User: The target is the thioredoxin domain of Arabidopsis thaliana chloroplastic 5'-adenylylsulfate reductase 1.

Target sequence: SAVADIFKSENLVTLSRQGIENLMKLENRKEPWIVVLYAPWCPFCQAMEASYDELADKLAGSGIKVAKFRADGDQKEFAKQELQLGSFPTILVFPKNSSRPIKYPSEKRDVESLTSFLNLVR

Starting antibody Fv, with heavy (HC) and light (LC) chains each numbered sequentially: VH: QVQLVQSGAEVKKPGASVKVSCKASGYTFRLYILHWVRQAPGQGLEWMGWIKPYNGRTNYAQKVQGRVTMTADTSTSTAYMDLRSLRSDDTAVYYCARLEQPTLRFVWGQGTTVTVSS VL: DIVMTQTPLSLSVTPGQPASISCKSSQSLVDDLGNTYLYWYLQKPGQPPQLLIYEVSKRASGVPDRFSGSGSGTDFTLKISRVEAEDVGIYYCMQISDRSTTFGQGTKVEIK

A model of the two together, with the target as the first chain:
Amino acid sequence: SAVADIFKSENLVTLSRQGIENLMKLENRKEPWIVVLYAPWCPFCQAMEASYDELADKLAGSGIKVAKFRADGDQKEFAKQELQLGSFPTILVFPKNSSRPIKYPSEKRDVESLTSFLNLVR
Amino acid sequence: QVQLVQSGAEVKKPGASVKVSCKASGYTFRLYILHWVRQAPGQGLEWMGWIKPYNGRTNYAQKVQGRVTMTADTSTSTAYMDLRSLRSDDTAVYYCARLEQPTLRFVWGQGTTVTVSS
Amino acid sequence: DIVMTQTPLSLSVTPGQPASISCKSSQSLVDDLGNTYLYWYLQKPGQPPQLLIYEVSKRASGVPDRFSGSGSGTDFTLKISRVEAEDVGIYYCMQISDRSTTFGQGTKVEIK
């Protein structure tokens, strides 16, 4: 169905497929990135929208990039094969100086939990 | 710690409106989807809709579409459900329920009895 | 909206015996990645509903092992291996989607 998109903070980076492929190539990048792989129709993604937008707002200007990548439809096979997509949402952190993402292992998606993980792996 | 405290019981005549409040505490109100569910006497649970307090977006059950308005006031951490053009079959206990992450389970208010009778 | 149909609507069970409740959805509850958003709740007398099972088969915290969920697609089952007095109440299956949340009609479980 035609569901309105989610994750609307002005401080979020919207990644295209090319954008996330470029991120996967950057081995000496100084900014860590956190990326949510999502589908707007997924109720778990809908439930975390406010928290993820708040994360983006809190981390604006901090040197950590907060991004979203829509991974349903035509992007599903790419995301499954290259981005460890198993369920929506999947949250990836790309630490500084690394082209390899770390999958966020927790189902807790509040700002505090996400920030704690970022601090651990950055 | 999470509490949803609803307004008191209401008795209404057919054709009237009712507005039920749900005051939240113990969590950051704007970050959690809030649902309204009702239960007529001796009947099962009937979902009425949800509201995202963060941005005010709503989605209503088809059965009540056009008669219900859900709102949220983030400054007072209070959600409201306004049901118009009441009929006798709207007699029910009305619950607000917060959607918990990550399991998408409900944390329920105590319920508000609404009786619609002549 | 997705219609959820439970059978039976009522069960009377001898203590210690098993119980089984069926829930059928009007359309598949499986998403594009093979995940299923099907839940079971118990509403004990005089209480709001409480979660037993999420995502078809996962027990919520504190739920005894005697409760198990199974199924796929449109057909789902809740089993209680040994019914106890505290299990009395109305059991609901529930689905969540981006468009709506819907409940089955409920199955009332009583002790003989």
């Amino acid at each position: 169905s035609a569901v309105a998109d989610i994750f609307k903070s002005e401080n979020l980076v919207t990644l295209s497929r090319q954008g996330i492929e470029n991120l996967m190539k950057l081995e000496n990048r100084k900014e860590p990135w956190i990326v949510v792989l999502y589908a707007p129709w997924c109720p778990f993604c809908q439930a975390m929208e406010a928290s993820y937008d708040e994360l983006a707002d809190k981390l604006a200007g901090s040197g950590i990039k907060v991004a979203k990548f829509r991974a349903d439809g035509d992007q599903k096979e790419f995301a499954k094969q290259e981005l460890q997509l198993g369920s929506f949402p999947t949250i990836l952190v790309f630490p500084k100086n690394s082209s390899r993402p770390i999958k966020y292992p927790s189902e807790k998606r509040d700002v505090e939990s996400l920030t704690s993980f970022l601090n651990l792996v950055r | 710690q999470v509490q949803l405290v609803q307004s008191g019981a209401e008795v209404k005549k057919p054709g009237a409106s009712v507005k039920v409040s749900c005051k939240a505490s113990g969590y950051t109100f704007r970050l959690y989807i809030l649902h309204w569910v009702r239960q007529a006497p001796g009947q099962g649970l009937e979902w009425m809709g949800w509201i995202k307090p963060y941005n005010g977006r709503t989605n209503y059950a088809q059965k009540v579409q056009g008669r219900v308005t859900m709102t949220a006031d983030t400054s007072t951490s209070t959600a409201y459900m306004d049901l118009r053009s009441l009929r006798s079959d709207d007699t029910a206990v009305y619950y607000c329920a917060r959607l918990e992450q990550p399991t998408l389970r409900f944390v329920w208010g105590q319920g508000t009895t609404v009786t619609v009778s002549s | 909206d997705i219609v959820m149909t439970q059978t039976p609507l009522s069960l009377s069970v001898t203590p210690g015996q098993p119980a089984s409740i069926s829930c059928k959805s009007s359309q598949s509850l499986v998403d594009d990645l093979g995940n299923t958003y099907l839940y079971w709740y118990l509403q004990k007398p005089g209480q709001p509903p409480q979660l037993l099972i999420y995502e078809v088969s996962k027990r919520a915290s504190g739920v005894p092992d005697r409760f198990s969920g199974s199924g796929s697609g449109t057909d789902f089952t809740l089993k209680i291996s040994r019914v106890e007095a505290e299990d009395v109440g109305i059991y609901y299956c529930m689905q969540i989607s981006d468009r709506s949340t819907t409940f089955g009609q409920g199955t009332k479980v009583e002790i003989k």

All structures and binding effects here are computed predictions, not measurements.

Tell me whether HC Q101I + LC D31I + LC Y37S leaves the antibody binding the target better or worse than the starting design.

Model: Far worse, by prediction. Originally, HC Q101 rests against target A47, LC D31 against target W41, and LC Y37 against target P43 and F44. The variant cannot be placed reliably on the target, and no single substitution can be blamed. The start remains the reference.

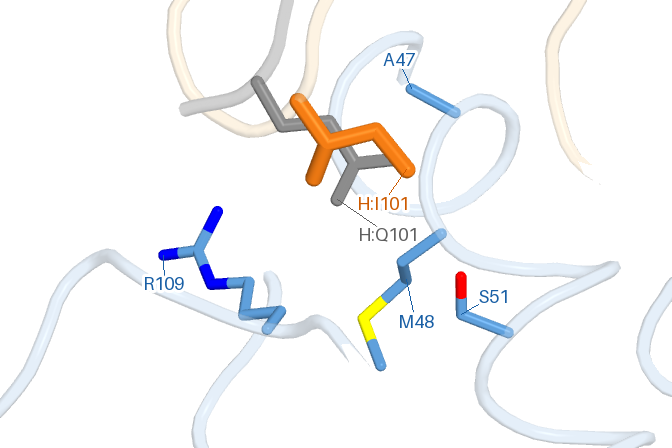
HC Q101I with target A47, M48, S51 and R109, showing the old side chain in gray, the new in orange and target residues in blue. In every panel, a dashed line is a polar contact in that particular model; some don't hold up in repeat predictions, and the text doesn't count them.

User: Consider HC T103Y. Does it raise, lower or preserve binding?

Model: It raises predicted binding. Neither threonine nor tyrosine keeps a consistent hold on the target from this CDR-H3 position, so contacts do not explain the gain. This variant becomes the reference.

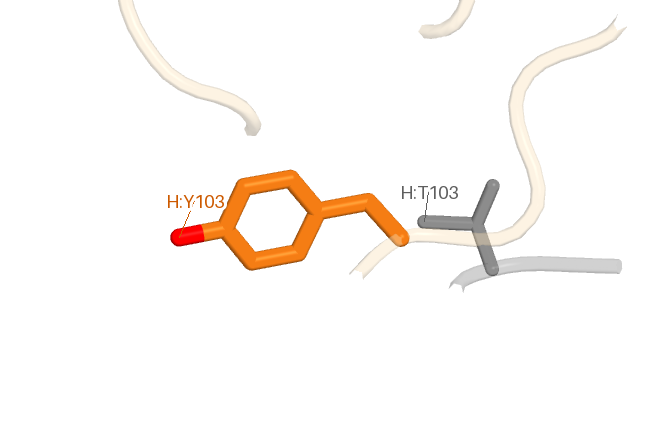
HC T103Y, with no target residue near enough to draw.

User: Could HC R57H boost binding?

Model: No, predicted binding stays about level. This CDR-H2 arginine only grazes target A4 and D5, and histidine makes no lasting contact, so there seems little to lose. The reference keeps arginine.

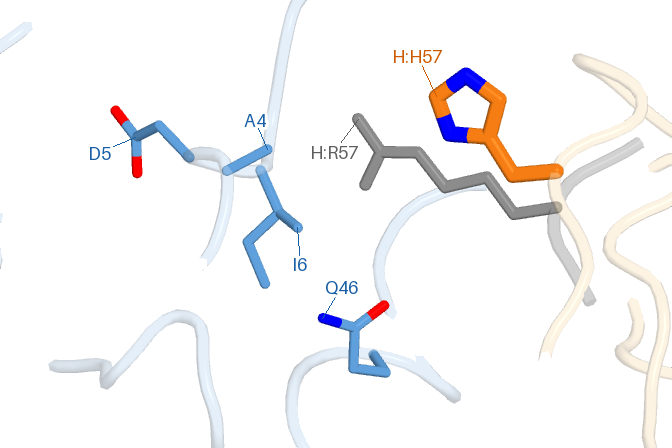
HC R57H with target A4, D5, I6 and Q46.

User: Is the binder improved by HC L34M + LC Y39F + LC D98Y?

Model: It appears so in the model. In CDR-L3, LC Y98 keeps the aspartate's contact with target W41 and also reaches target V3, plausibly because a ring covers these nonpolar groups better. HC 34 has no stable contact before or after, and LC 39 loses a faint touch on target F44. Elsewhere, HC Q101 gains hydrogen bonds to target S51 and the D110 backbone. Credit cannot be divided from this variant, and all three substitutions enter the reference.

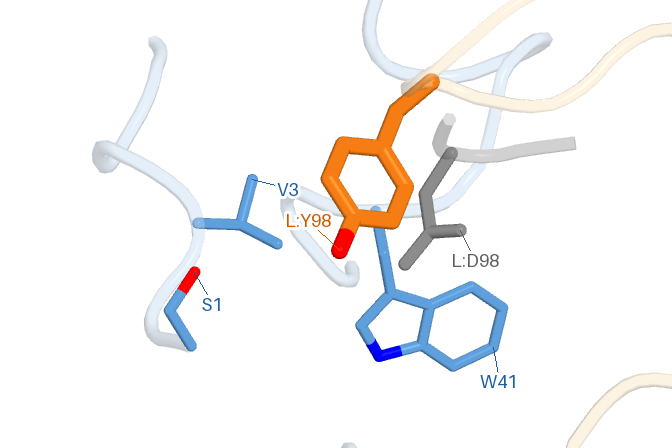
LC D98Y, with the old binder overlaid on the new pose, beside target S1, V3 and W41.

User: Briefly, how does HC Q101F + HC P102R + HC L104A change binding?

Model: It leaves predicted binding roughly as is. Within CDR-H3, HC F101 trades glutamine's hydrogen bonds for wider packing, HC R102 leaves target E107 for target F44 and nears the like-charged target R109, and HC A104 gives up most of leucine's contact. A new salt bridge from HC R57 to target E49 and a hydrogen bond from HC Y103 to target E107 may offset the losses. The reference stands.

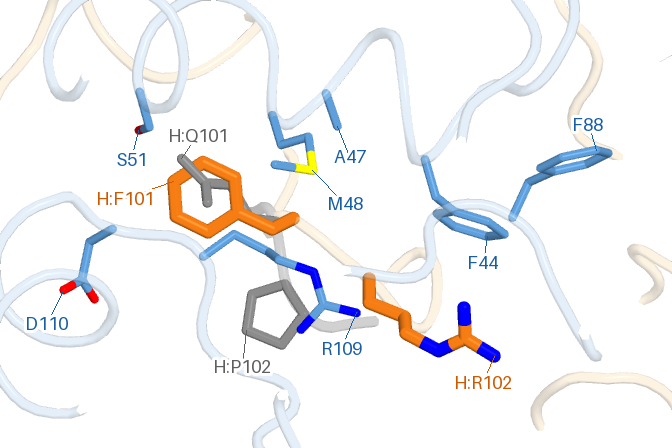
HC Q101F + HC P102R with target F44, A47, M48, S51, F88, R109 and D110.

User: How would LC Y98S change engagement with the target?

Model: It weakens modelled engagement. Serine still meets target W41 but no longer reaches V3, which suggests that tyrosine's bulk contributes to the earlier gain. Tyrosine stays.

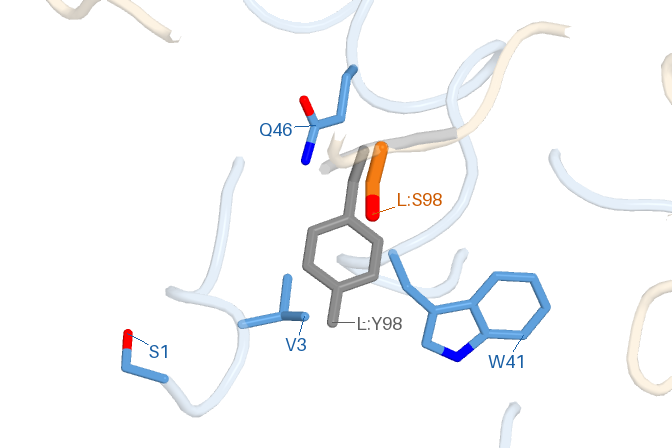
LC Y98S with target S1, V3, W41 and Q46.

User: Is binding better or worse with HC K52R + HC L99I + LC Y98D?

Model: It is predicted to be far worse. In the reference, HC K52 in CDR-H2 hydrogen-bonds to target Q46 and forms a salt bridge with target E49, while HC L99 in CDR-H3 just brushes target A47. The variant yields no dependable binding arrangement. Losing the LC Y98 ring is a plausible contributor, though not isolated here. The reference is unchanged.

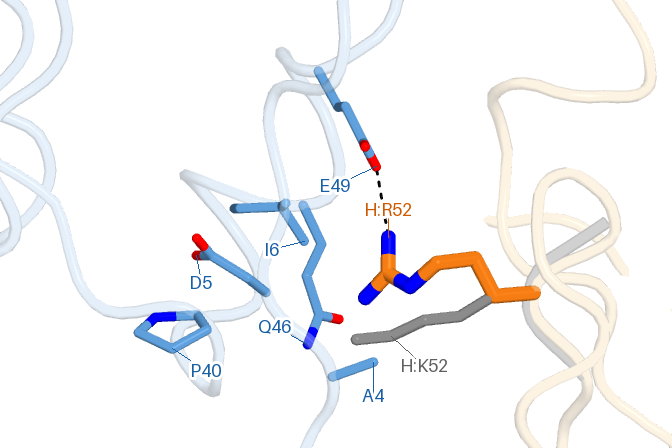
HC K52R, with the old binder overlaid on the new pose, beside target A4, D5, I6, P40, Q46 and E49.

User: Does HC L31H + HC K52R + LC Y37V raise, lower or preserve binding?

Model: It lowers computed binding. HC H31 in CDR-H1 retains leucine's contacts with target A50 and E54 and adds a hydrogen bond to E54. HC R52 still pairs with target E49. However, LC V37 in CDR-L1 touches only target F44, where tyrosine also covers P43, and HC R30 approaches the like-charged target K58. Either might outweigh the new bond. None of the substitutions is kept.

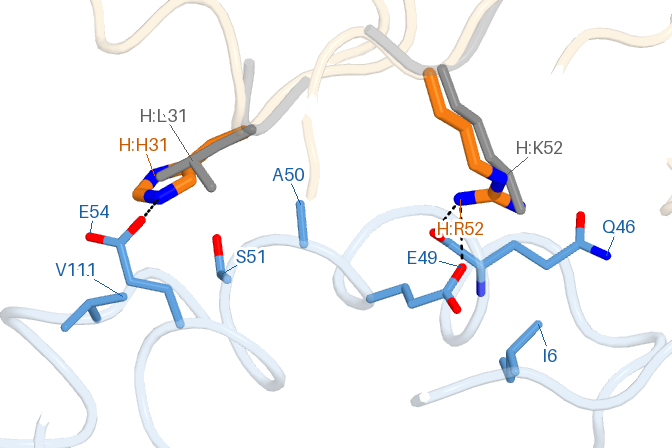
HC L31H + HC K52R with target Q46, E49, A50, S51 and E54.

User: Could HC K52S + HC Y54I + LC R99Y boost binding?

Model: No, predicted binding drops sharply, and no trustworthy complex emerges. Serine cannot reproduce the HC K52 salt bridge to target E49, nor isoleucine the HC Y54 side-chain hydrogen bond to it. LC R99 in CDR-L3 only skims target S1, so the CDR-H2 losses are the likelier, though unproven, cause. The reference holds.

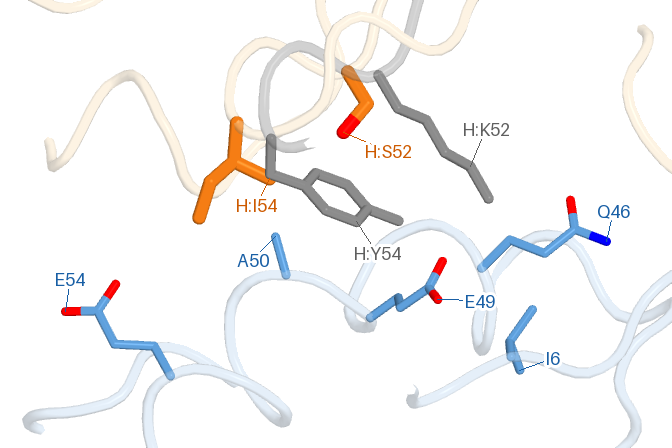
HC K52S + HC Y54I with target I6, Q46, E49, A50 and E54.

User: Is the binder improved by HC Q101F alone?

Model: It appears not; modelled binding worsens. Phenylalanine lies against target A47, M48 and R109, but glutamine's hydrogen bonds to target S51 and the D110 backbone disappear. Nonpolar contact apparently does not repay that loss, so glutamine stays.

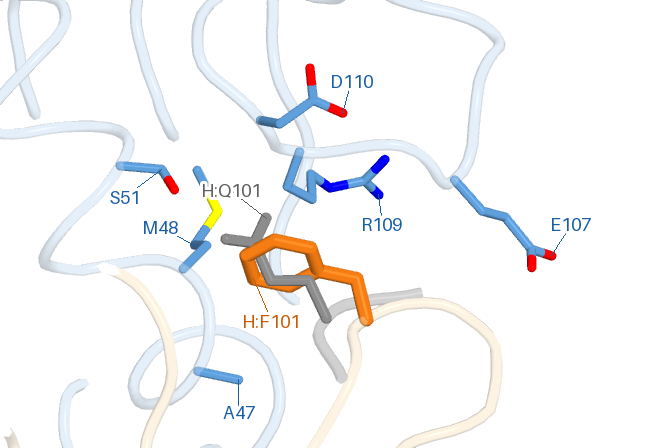
HC Q101F with target A47, M48, S51, R109 and D110.

User: What does HC L104A alone do?

Model: It erodes predicted binding and is not kept. Leucine covers target P43 and F44, whereas alanine scarcely reaches F44, and HC Q101 loses its hydrogen bonds too. Since HC Q101F and HC L104A each hurt alone, HC P102R may compensate when all three are combined.

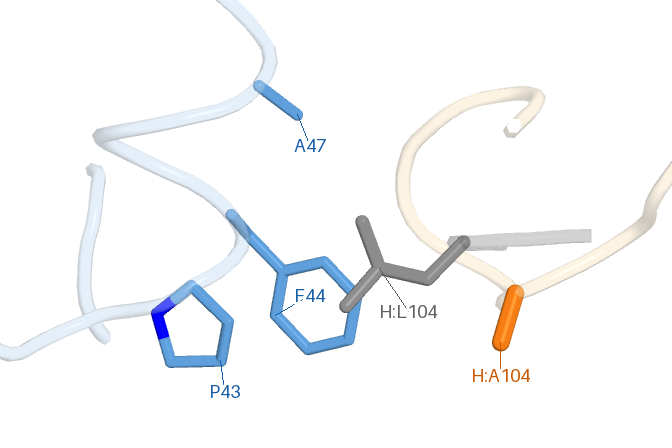
HC L104A with target P43, F44 and A47.

User: How would HC K52R + HC P102H + HC Y103H change engagement?

Model: Computed engagement is essentially unchanged. Arginine preserves the salt bridge to target E49, and the histidines hydrogen-bond to target E107, which proline rests against and tyrosine hardly meets. Meanwhile, HC Y54 shifts from target E49 to D53 and D57. Gains and losses may cancel, and the reference stays.

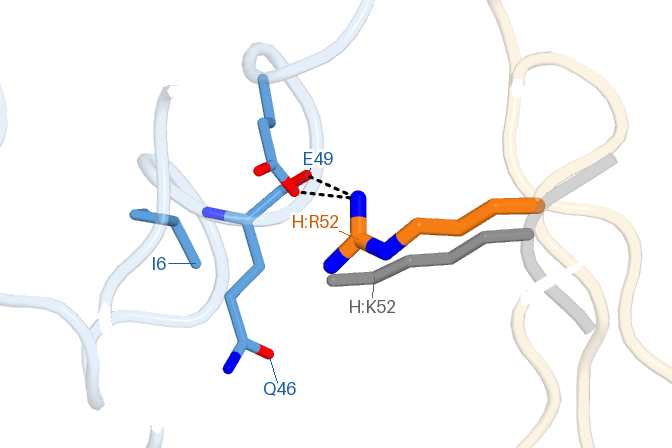
HC K52R with target I6, Q46 and E49.

User: Does LC Y98W leave binding better or worse?

Model: Neither; predicted binding looks about equal. Tryptophan spans target V3 and W41 as tyrosine does, suggesting that either large ring serves. The reference retains tyrosine.

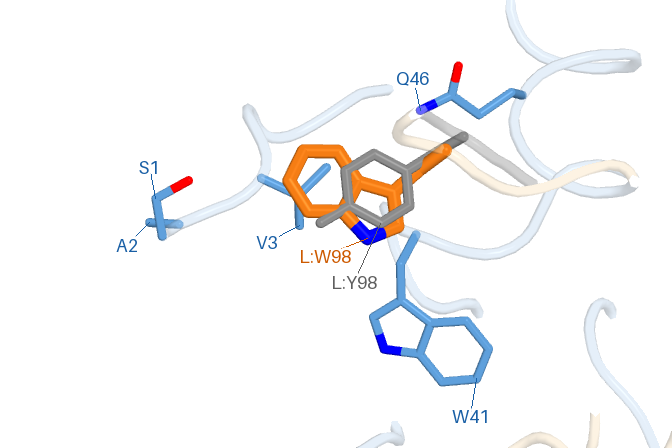
LC Y98W with target S1, A2, V3, W41 and Q46.

User: Consider HC P102A. Does it raise, lower or preserve binding?

Model: It raises modelled binding. Alanine sits against target E107 as proline does, while neighbouring HC Q101 gains contact with target A47. Removing proline's backbone constraint may let CDR-H3 settle more favorably, though the contacts say little. This variant becomes the reference.

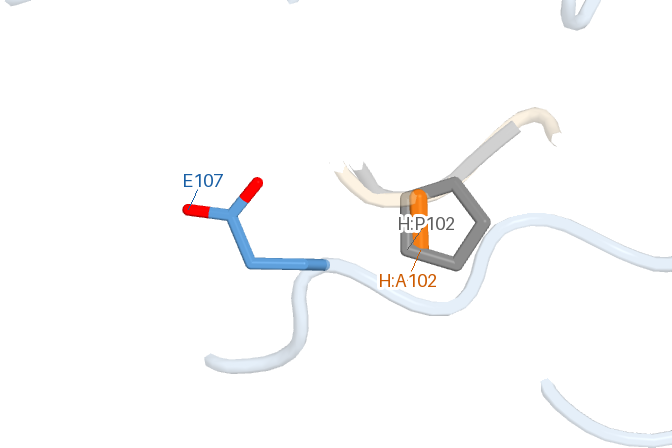
HC P102A with target E107.

User: Could HC L31Y + HC Q101F + LC Y98H boost binding?

Model: No, it is expected to reduce binding. HC Y31 keeps target E54 but exchanges A50 for S51 and V111. HC F101 again forfeits glutamine's hydrogen bonds, and LC H98 holds target V3 and W41 but loses Q46. HC A102 and Y103 also let go of target E107. The decline fits the earlier HC Q101F result, although the other substitutions may contribute. The reference stands.

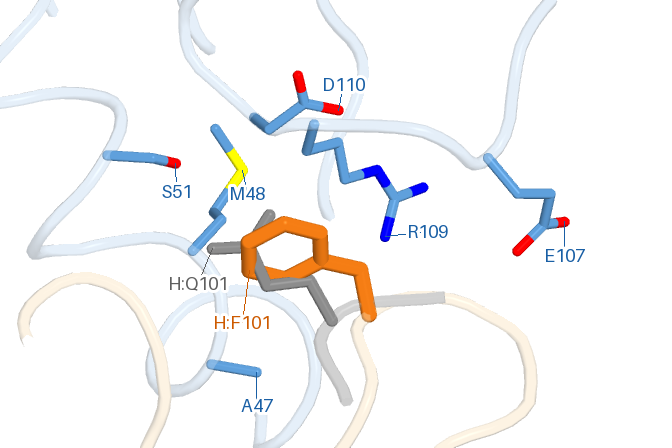
HC Q101F with target A47, M48, S51, E107, R109 and D110.

User: Which design is best overall, and what does this target want?

Model: The best carries HC L34M + HC P102A + HC T103Y + LC Y39F + LC D98Y. It is predicted to bind far better than the start, with a confidently modelled interface.

Final sequence: VH: QVQLVQSGAEVKKPGASVKVSCKASGYTFRLYIMHWVRQAPGQGLEWMGWIKPYNGRTNYAQKVQGRVTMTADTSTSTAYMDLRSLRSDDTAVYYCARLEQAYLRFVWGQGTTVTVSS VL: DIVMTQTPLSLSVTPGQPASISCKSSQSLVDDLGNTYLFWYLQKPGQPPQLLIYEVSKRASGVPDRFSGSGSGTDFTLKISRVEAEDVGIYYCMQISYRSTTFGQGTKVEIK

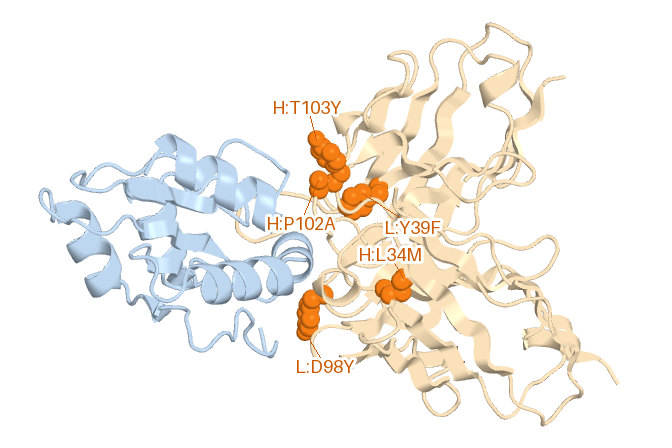
The whole final complex, with the target in pale blue, the binder in pale orange and side chains that differ from the start as orange spheres.

The predictions favor substantial side chains over the target's nonpolar patch: tyrosine or tryptophan at LC 98 against target V3 and W41, and leucine at HC 104 against target P43 and F44, probably helped by LC Y37. LC L33 also lies across target K76, K80, L85, S87 and F88, though no variant tests it.

They also favor polar partners along the target helix: glutamine at HC 101 for target S51 and the nearby D110 backbone and, judging only from combined substitutions, a positive charge at HC 52 with tyrosine at HC 54 for target E49. HC R30, likewise facing this helix but untested, pairs with target E54. Beside target E107, alanine is preferred to proline at HC 102 and tyrosine to threonine at HC 103, for less clear reasons.

The predictions argue against shrinking LC 98 or HC 104, against phenylalanine at HC 101 and, less certainly, against removing the LC Y37 ring or the partners of target E49.